Substitutions in a nanobody directed at a T9SS type A sorting domain-containing protein

The target was a T9SS type A sorting domain-containing protein from Arachidicoccus ginsenosidivorans, represented by this sequence: MIQLKAISSIFSIKAYPNPAHDFVNLHLNGVSSPKGKVFIIDLSGKVIKTQVITATDTKIDMAGLATGVYLLKYADGVHDARFRIIKK

The starting nanobody, numbered sequentially along its chain, was: QVQLVESGGGLVQAGGSLRLSCAASGSTSDAVRMGWYRQAPGKQRELVAAIALNGAIYYADSVKGRFTLSRDNAKNTVYLQMNSLKPEDTAVYYCNVTGATDYWGQGTQVTVSS

Co-folded model of the target and the binder:
């Protein structure tokens, strides 16, 4: 038996693939019309890229970024998520 | 850099009102939300109210109907009108701006006596 409230109210984000080559897909569950931003931040704390998120599926271009580890930070009106992404 | 300055806290009797202000200096162009958190002694910091990019306002269930968040974009300031205050609203209230970097004010004490 699936609990309707838990399924309909659970917010989650997936970021894949990891490691990434040219892109990362950002997939949001539990929100129908997201209004947020994602920031790609390198190890020195520099913001490399900022992207407005208005869809449940967004392709984030990683092409041209140096090989290394990046922080993807997502935030909207009430949600936060962070991902460590390995760029190859 | 963004600096946040809170004001408006204090001591008030139950049933009373207070209005908190948070003025932001510097650019908030990367901000995703602005709002207020609070932390009572021995408790975790909790979201009280926030305003998102699209103007949507979110309230904690415990304050809905009693607190009103508003924004004056010309002054880069958010306000929290707190009505029908209860002793359980006693906490340090922190202004927050969330974006690429998260910024916090120093906190302002609100004490509600019974």
């Amino acid at each position: 038996m699936i609990q309707l409230k838990a399924i309909s109210s659970i917010f989650s984000i997936k970021a894949y693939p990891n490691p990434a080559h040219d892109f990362v897909n950002l997939h949001l569950n539990g929100v129908s019309s997201p209004k947020g931003k994602v920031f790609i931040i390198d190890l020195s704390g520099k913001v490399i890229k900022t992207q407005v998120i208005t869809a449940t599926d967004t392709k984030i271009d990683m092409a041209g970024l140096a090989t290394g580890v990046y922080l993807l930070k997502y935030a909207d009106g009430v949600h936060d998520a962070r991902f460590r992404i390995i760029k190859k | 850099q963004v600096q946040l300055v809170e004001s408006g806290g204090g001591l008030v009797q139950a049933g009373g009102s207070l209005r908190l202000s948070c003025a932001a200096s510097g650019s908030t162009s990367d901000a995703v939300r602005m709002g207020w958190y609070r932390q009572a002694p021995g408790k975790q910091r909790e979201l009280v109210a926030a305003i998102a990019l699209n103007g949507a306002i979110y309230y904690a269930d415990s304050v809905k109907g009693r607190f009103t968040l508003s924004r004056d974009n010309a002054k880069n300031t958010v306000y929290l009108q707190m009505n029908s205050l209860k002793p359980e609203d006693t906490a340090v209230y922190y202004c927050n701006v969330t974006g690429a970097t998260d910024y916090w004010g120093q906190g302002t004490q609100v004490t509600v006596s019974s």

Every structure and every effect on binding described here was predicted by computation rather than measured.

The first mutant changed the nanobody's V to M at position 32, R to Q at 33, L to H at 53 and N to D at 54. It came out far behind the starting design, its parent, in the prediction and could not be placed reliably on the target. V32 had nestled against target K37, F39, A75 and D76, while R33 had formed backbone hydrogen bonds and a salt bridge to target D80. Crowding or lost charge may have contributed.

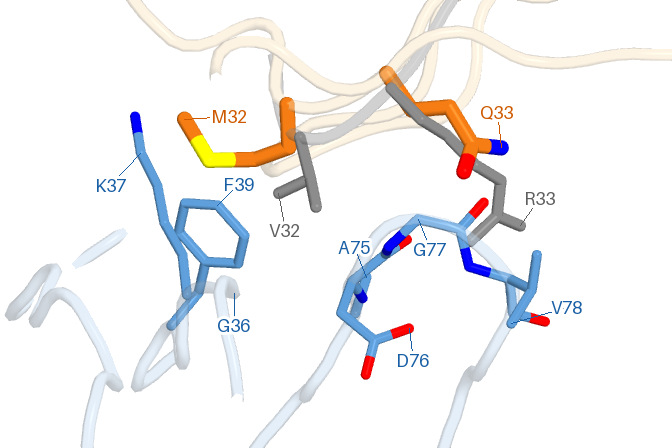
V to M at 32 and R to Q at 33, overlaid on the parent's pose near target K37, F39 and D76, with old side chains gray, new ones orange and target residues blue. The close-ups each come from a single predicted structure, whose polar contacts are dashed; the discussion ignores those that don't recur across predictions.

In CDR3, G to Y at position 99 with D to E at 102 was predicted to be damaging. No dependable binding mode emerged. The parent's G99 backbone had hydrogen-bonded to target K73, and D102 had paired with target K73 and R82, an arrangement that a bulky ring or longer acid might disturb.

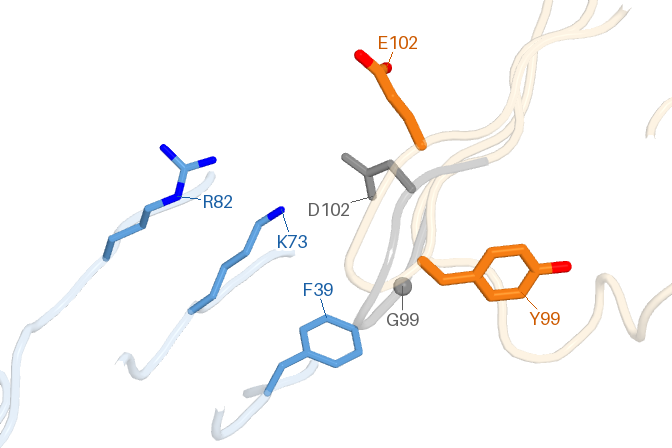
G to Y at 99 and D to E at 102, with target F39, K73 and R82.

Combining G to L at position 99 with A to R at 100 left the next mutant far behind in the prediction. Its placement was uncertain. Both original backbones had bonded to target K73, and A100 had rested on target F39. Arginine plausibly brought unwelcome bulk and positive charge beside that lysine.

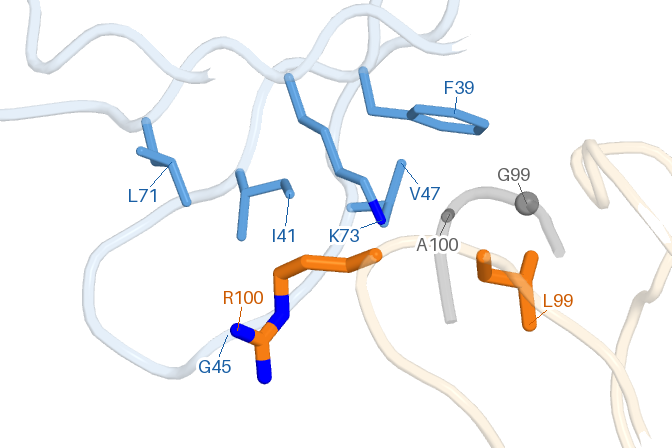
G to L at 99 and A to R at 100, with target F39, I41 and K73.

The fourth mutant carried M to Q at position 34, A to L at 52, T to S at 98 and T to W at 101. It came out ahead in the prediction and became the parent. Whereas T101 had only grazed target K73, W101 lay against target I41 and G45 and hydrogen-bonded to the latter's backbone. L52 made fuller contact with target G77 than alanine had, while Q34 and S98 made no lasting contacts. The nanobody also shifted, bringing L53 onto target G36, moving V32 from target F39 to G77, and redirecting R33's hydrogen bonding to the target G77 backbone. Added nonpolar burial was a likely benefit, although no substitution was isolated.

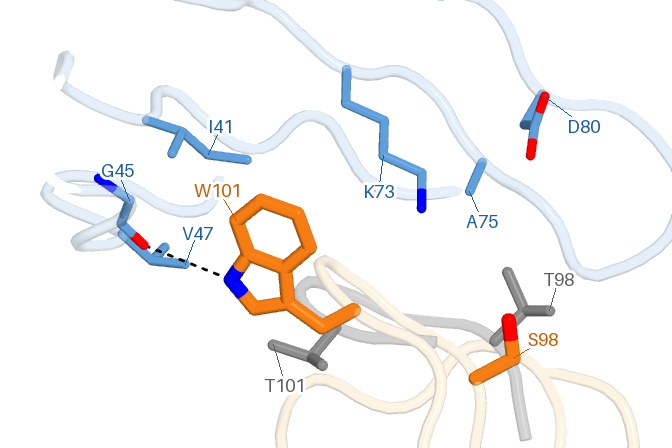
T to W at 101 and T to S at 98, with target I41, G45, K73 and D80.

R to K at position 33 with Y to G at 58 was predicted to be advantageous, and both were carried forward. Lysine still lay against target G77 but lacked arginine's hydrogen bond, and V32 lost contact with that glycine. Neither Y58 in the parent nor G58 touched the target consistently. The contacts did not explain the gain.

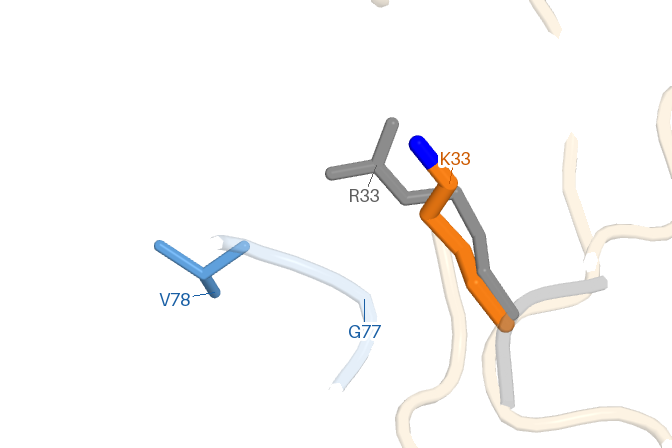
R to K at 33, with target G77 and V78.

With K to S at position 33 and L to V at 53, the mutant fell far behind in the prediction. Serine scarcely reached target G77, where lysine had rested. Leucine had covered target K35, G36 and K37, but valine kept only the first. Although V32 regained target F39, the shorter side chains apparently left both target loops poorly covered.

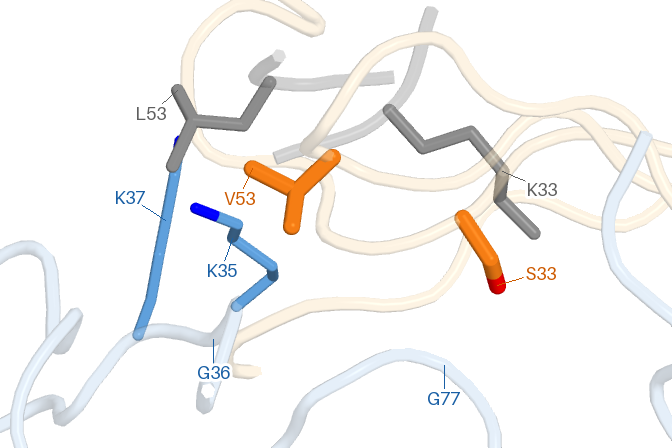
K to S at 33 and L to V at 53, with target K35, G36, K37 and G77.

The seventh mutant combined K to N at position 33, L to Y at 52, N to S at 54 and G to V at 99, a set predicted to be severely damaging. No credible complex was obtained. K33 and L52 had both met target G77, N54 had met target K35, and G99 had bonded to target K73. Altering side-chain size at so many contacts probably spoiled the fit.

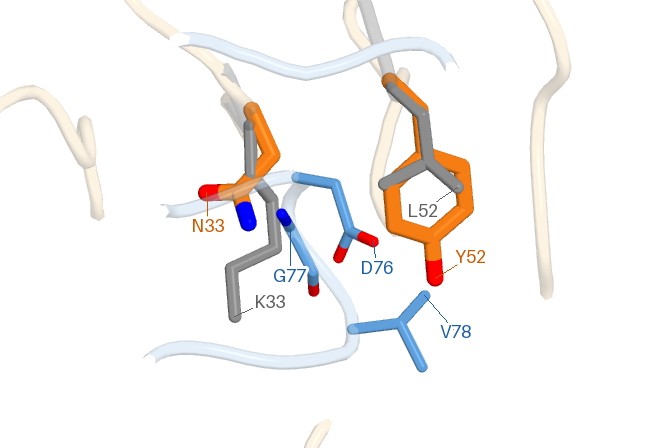
L to Y at 52 and K to N at 33, overlaid on the parent's pose near target D76, G77 and V78.

A to W at position 31 with L to E at 53 came out far behind in the prediction. Tryptophan, like alanine, merely brushed target K37. Glutamate traded leucine's packing along target K35 to K37 for a salt bridge with K37, while S29 lost its backbone bond to that lysine and N54 left target K35. Even with V32 back on target F39, charge pairing seemed a poor replacement for nonpolar contact.

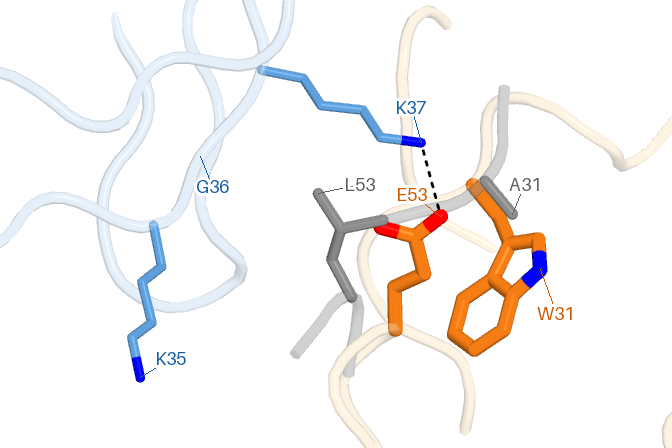
A to W at 31 and L to E at 53, with target K35, G36 and K37.

Changing V to R at position 32 and L to W at 53 was predicted to be highly damaging. The mutant's orientation was unresolved. The two aliphatic residues had shared target K37, with valine also against target A75 and D76, and there may have been no room for much larger groups.

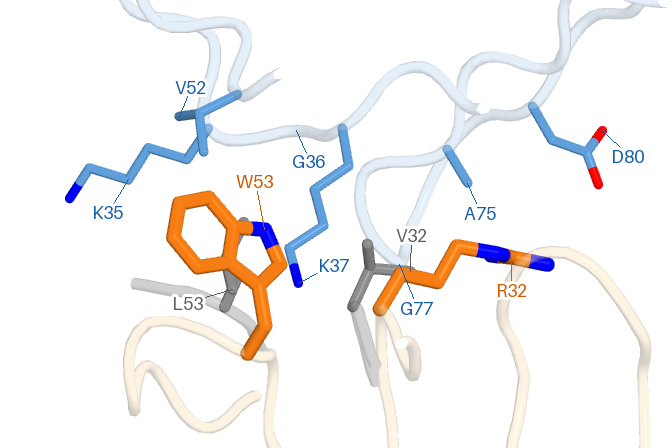
V to R at 32 and L to W at 53, with target K35, K37, A75 and G77.

The tenth mutant, S to T at position 29 with D to E at 30, came out behind in the prediction. Threonine preserved the backbone bond to target K37. Glutamate formed a salt bridge with that lysine and touched target T50, but gave up aspartate's contact with target F39, which may have mattered more.

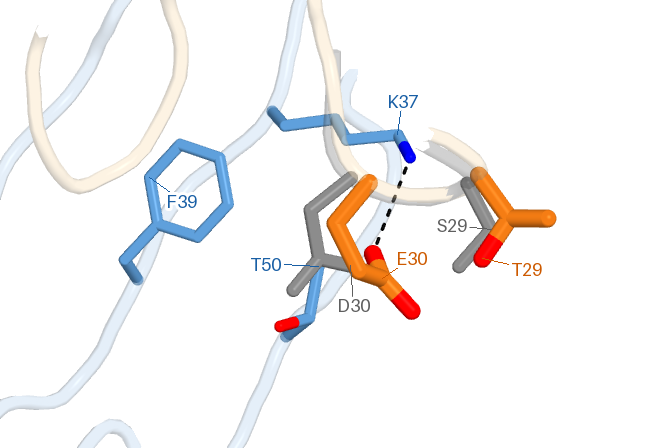
S to T at 29 and D to E at 30, with target K37, F39 and T50.

Pairing K to R at position 33 with L to S at 53 was predicted to be damaging. Arginine recovered its hydrogen bond to target G77, and V32 again touched that glycine. Serine, however, retained none of leucine's contacts with target K35, G36 and K37, a loss the recovered contacts apparently could not offset.

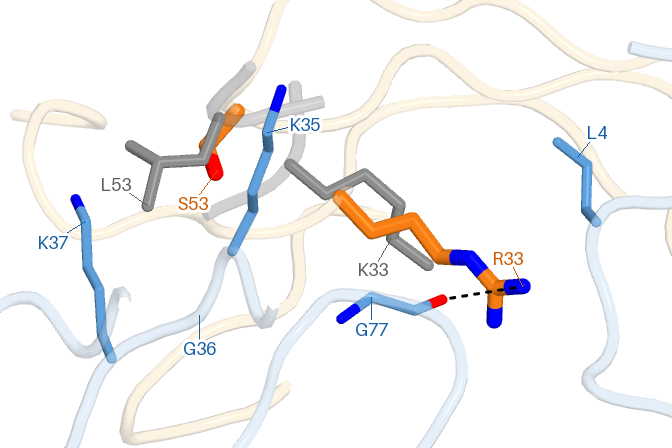
K to R at 33 and L to S at 53, with target K35, G36, K37 and G77.

L to V at position 52 and L to I at 53 put the next mutant ahead in the prediction, making it the parent. Valine stayed against target G77, while isoleucine kept target K35, G36 and K37 and also reached D76. Elsewhere, D30 gained packing and a hydrogen bond with target T50, and V32 met target G77. The two beta-branched side chains may together have seated the nanobody more snugly while keeping the patch nonpolar.

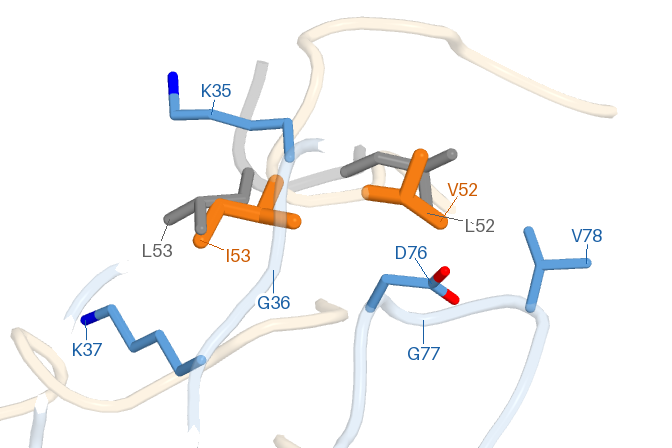
L to V at 52 and L to I at 53, with target K35, K37, D76 and G77.

For N to Q at position 54 with W to N at 101, the predicted damage was large. Glutamine maintained the contact with target K35, whereas N101 lost tryptophan's hold on target I41 and G45. Removal of the broad indole surface was therefore the likelier cause.

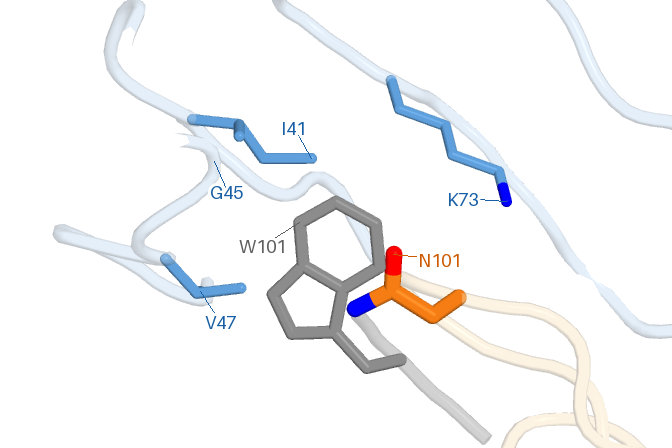
W to N at 101, with target I41, G45, V47 and K73.

A mutant bearing V to H at position 32 and I to N at 53 came out far behind in the prediction. It had no well-defined position on the target. The parent's two residues had both packed against target K37 and D76, suggesting that even these charged residues offered a surface better suited to aliphatic partners than polar ones.

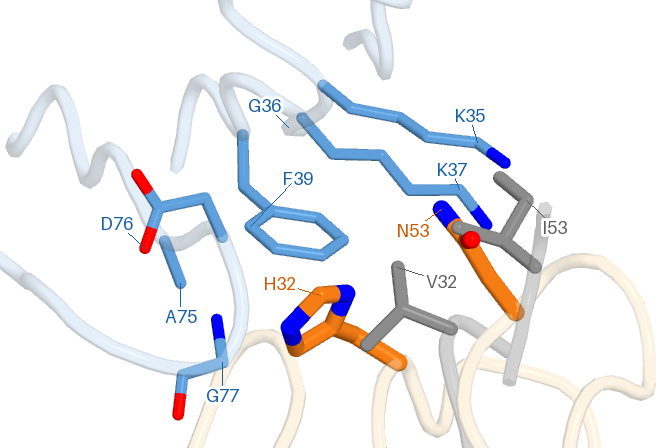
V to H at 32 and I to N at 53, with target K35, K37, A75 and D76.

K to T at position 33 with A to Y at 100 was predicted to be strongly damaging. The modelled complex was too uncertain to interpret. Threonine may have been too short to replace lysine against target G77, and tyrosine too large for alanine's place beside target F39 and K73.

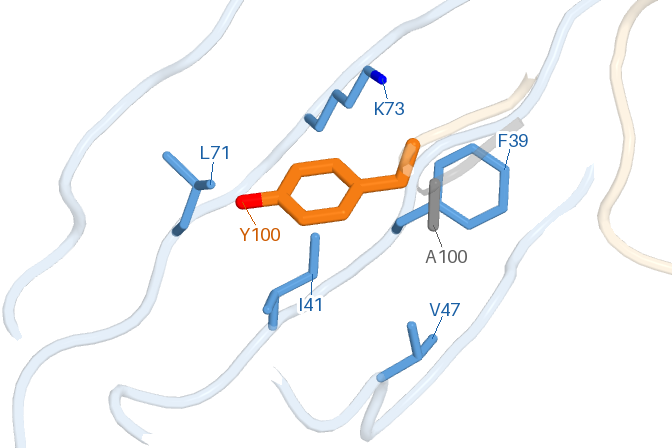
A to Y at 100, overlaid on the parent's pose near target F39, I41 and K73.

Together, A to F at position 31, V to L at 32, G to S at 99 and A to R at 100 came out far behind in the prediction. No trustworthy arrangement was found. Every substitution added bulk, possibly obstructing V32's seat on target A75 and D76 or the close approach of the CDR3 backbone to target K73.

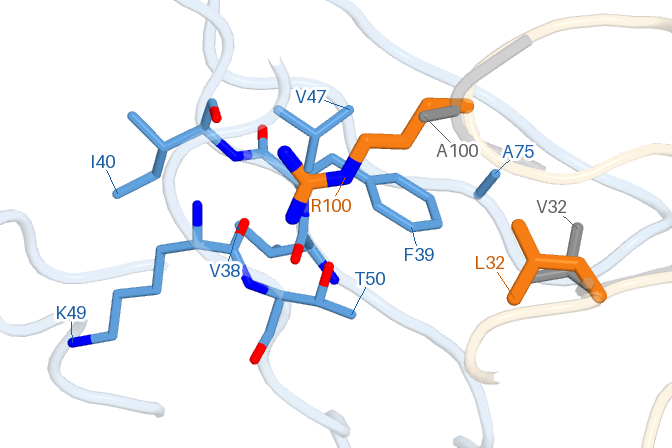
V to L at 32 and A to R at 100, overlaid on the parent's pose near target F39, V47 and A75.

Another mutant joined D to E at position 30, V to T at 32, V to S at 52 and A to V at 100. It was predicted to be very damaging, and its contacts could not be assigned. Hydroxyl groups replaced nonpolar surface that had faced target G77, and both residues that had touched target F39 grew. Either change could have impaired the fit.

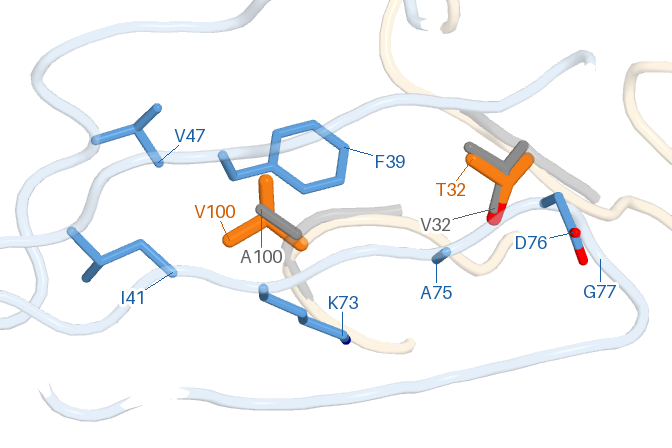
V to T at 32 and A to V at 100, with target F39, K73, A75 and G77.

The best design overall was the twelfth mutant, which came out far ahead of the start in the prediction and had a confidently modelled interface. It carried K33, Q34, V52, I53, G58, S98 and W101 as its changed residues: QVQLVESGGGLVQAGGSLRLSCAASGSTSDAVKQGWYRQAPGKQRELVAAIVINGAIGYADSVKGRFTLSRDNAKNTVYLQMNSLKPEDTAVYYCNVSGAWDYWGQGTQVTVSS

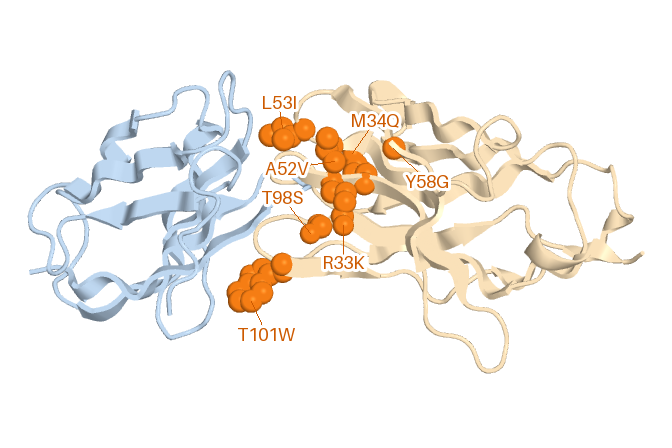
The final complex, with the target pale blue, the nanobody pale orange and side chains differing from the start as orange spheres.

Overall, the predictions favored closely fitted nonpolar contacts, although substitutions always came in groups and individual preferences remained inferences. The preferred binder had branched aliphatic residues at 32, 52 and 53, together covering target K35 to K37 and A75 to G77, a long side chain such as lysine at 33, and a large aromatic at 101 against target I41 and G45. It kept glycine and alanine at 99 and 100, where the backbone bonded to target K73, and a short aspartate at 30 beside target F39 and T50. The predictions disfavored designs that enlarged 32, 99 or 100, shortened 33 or 101 to small polar residues, made 53 polar, or exchanged packing for a salt bridge to target K37.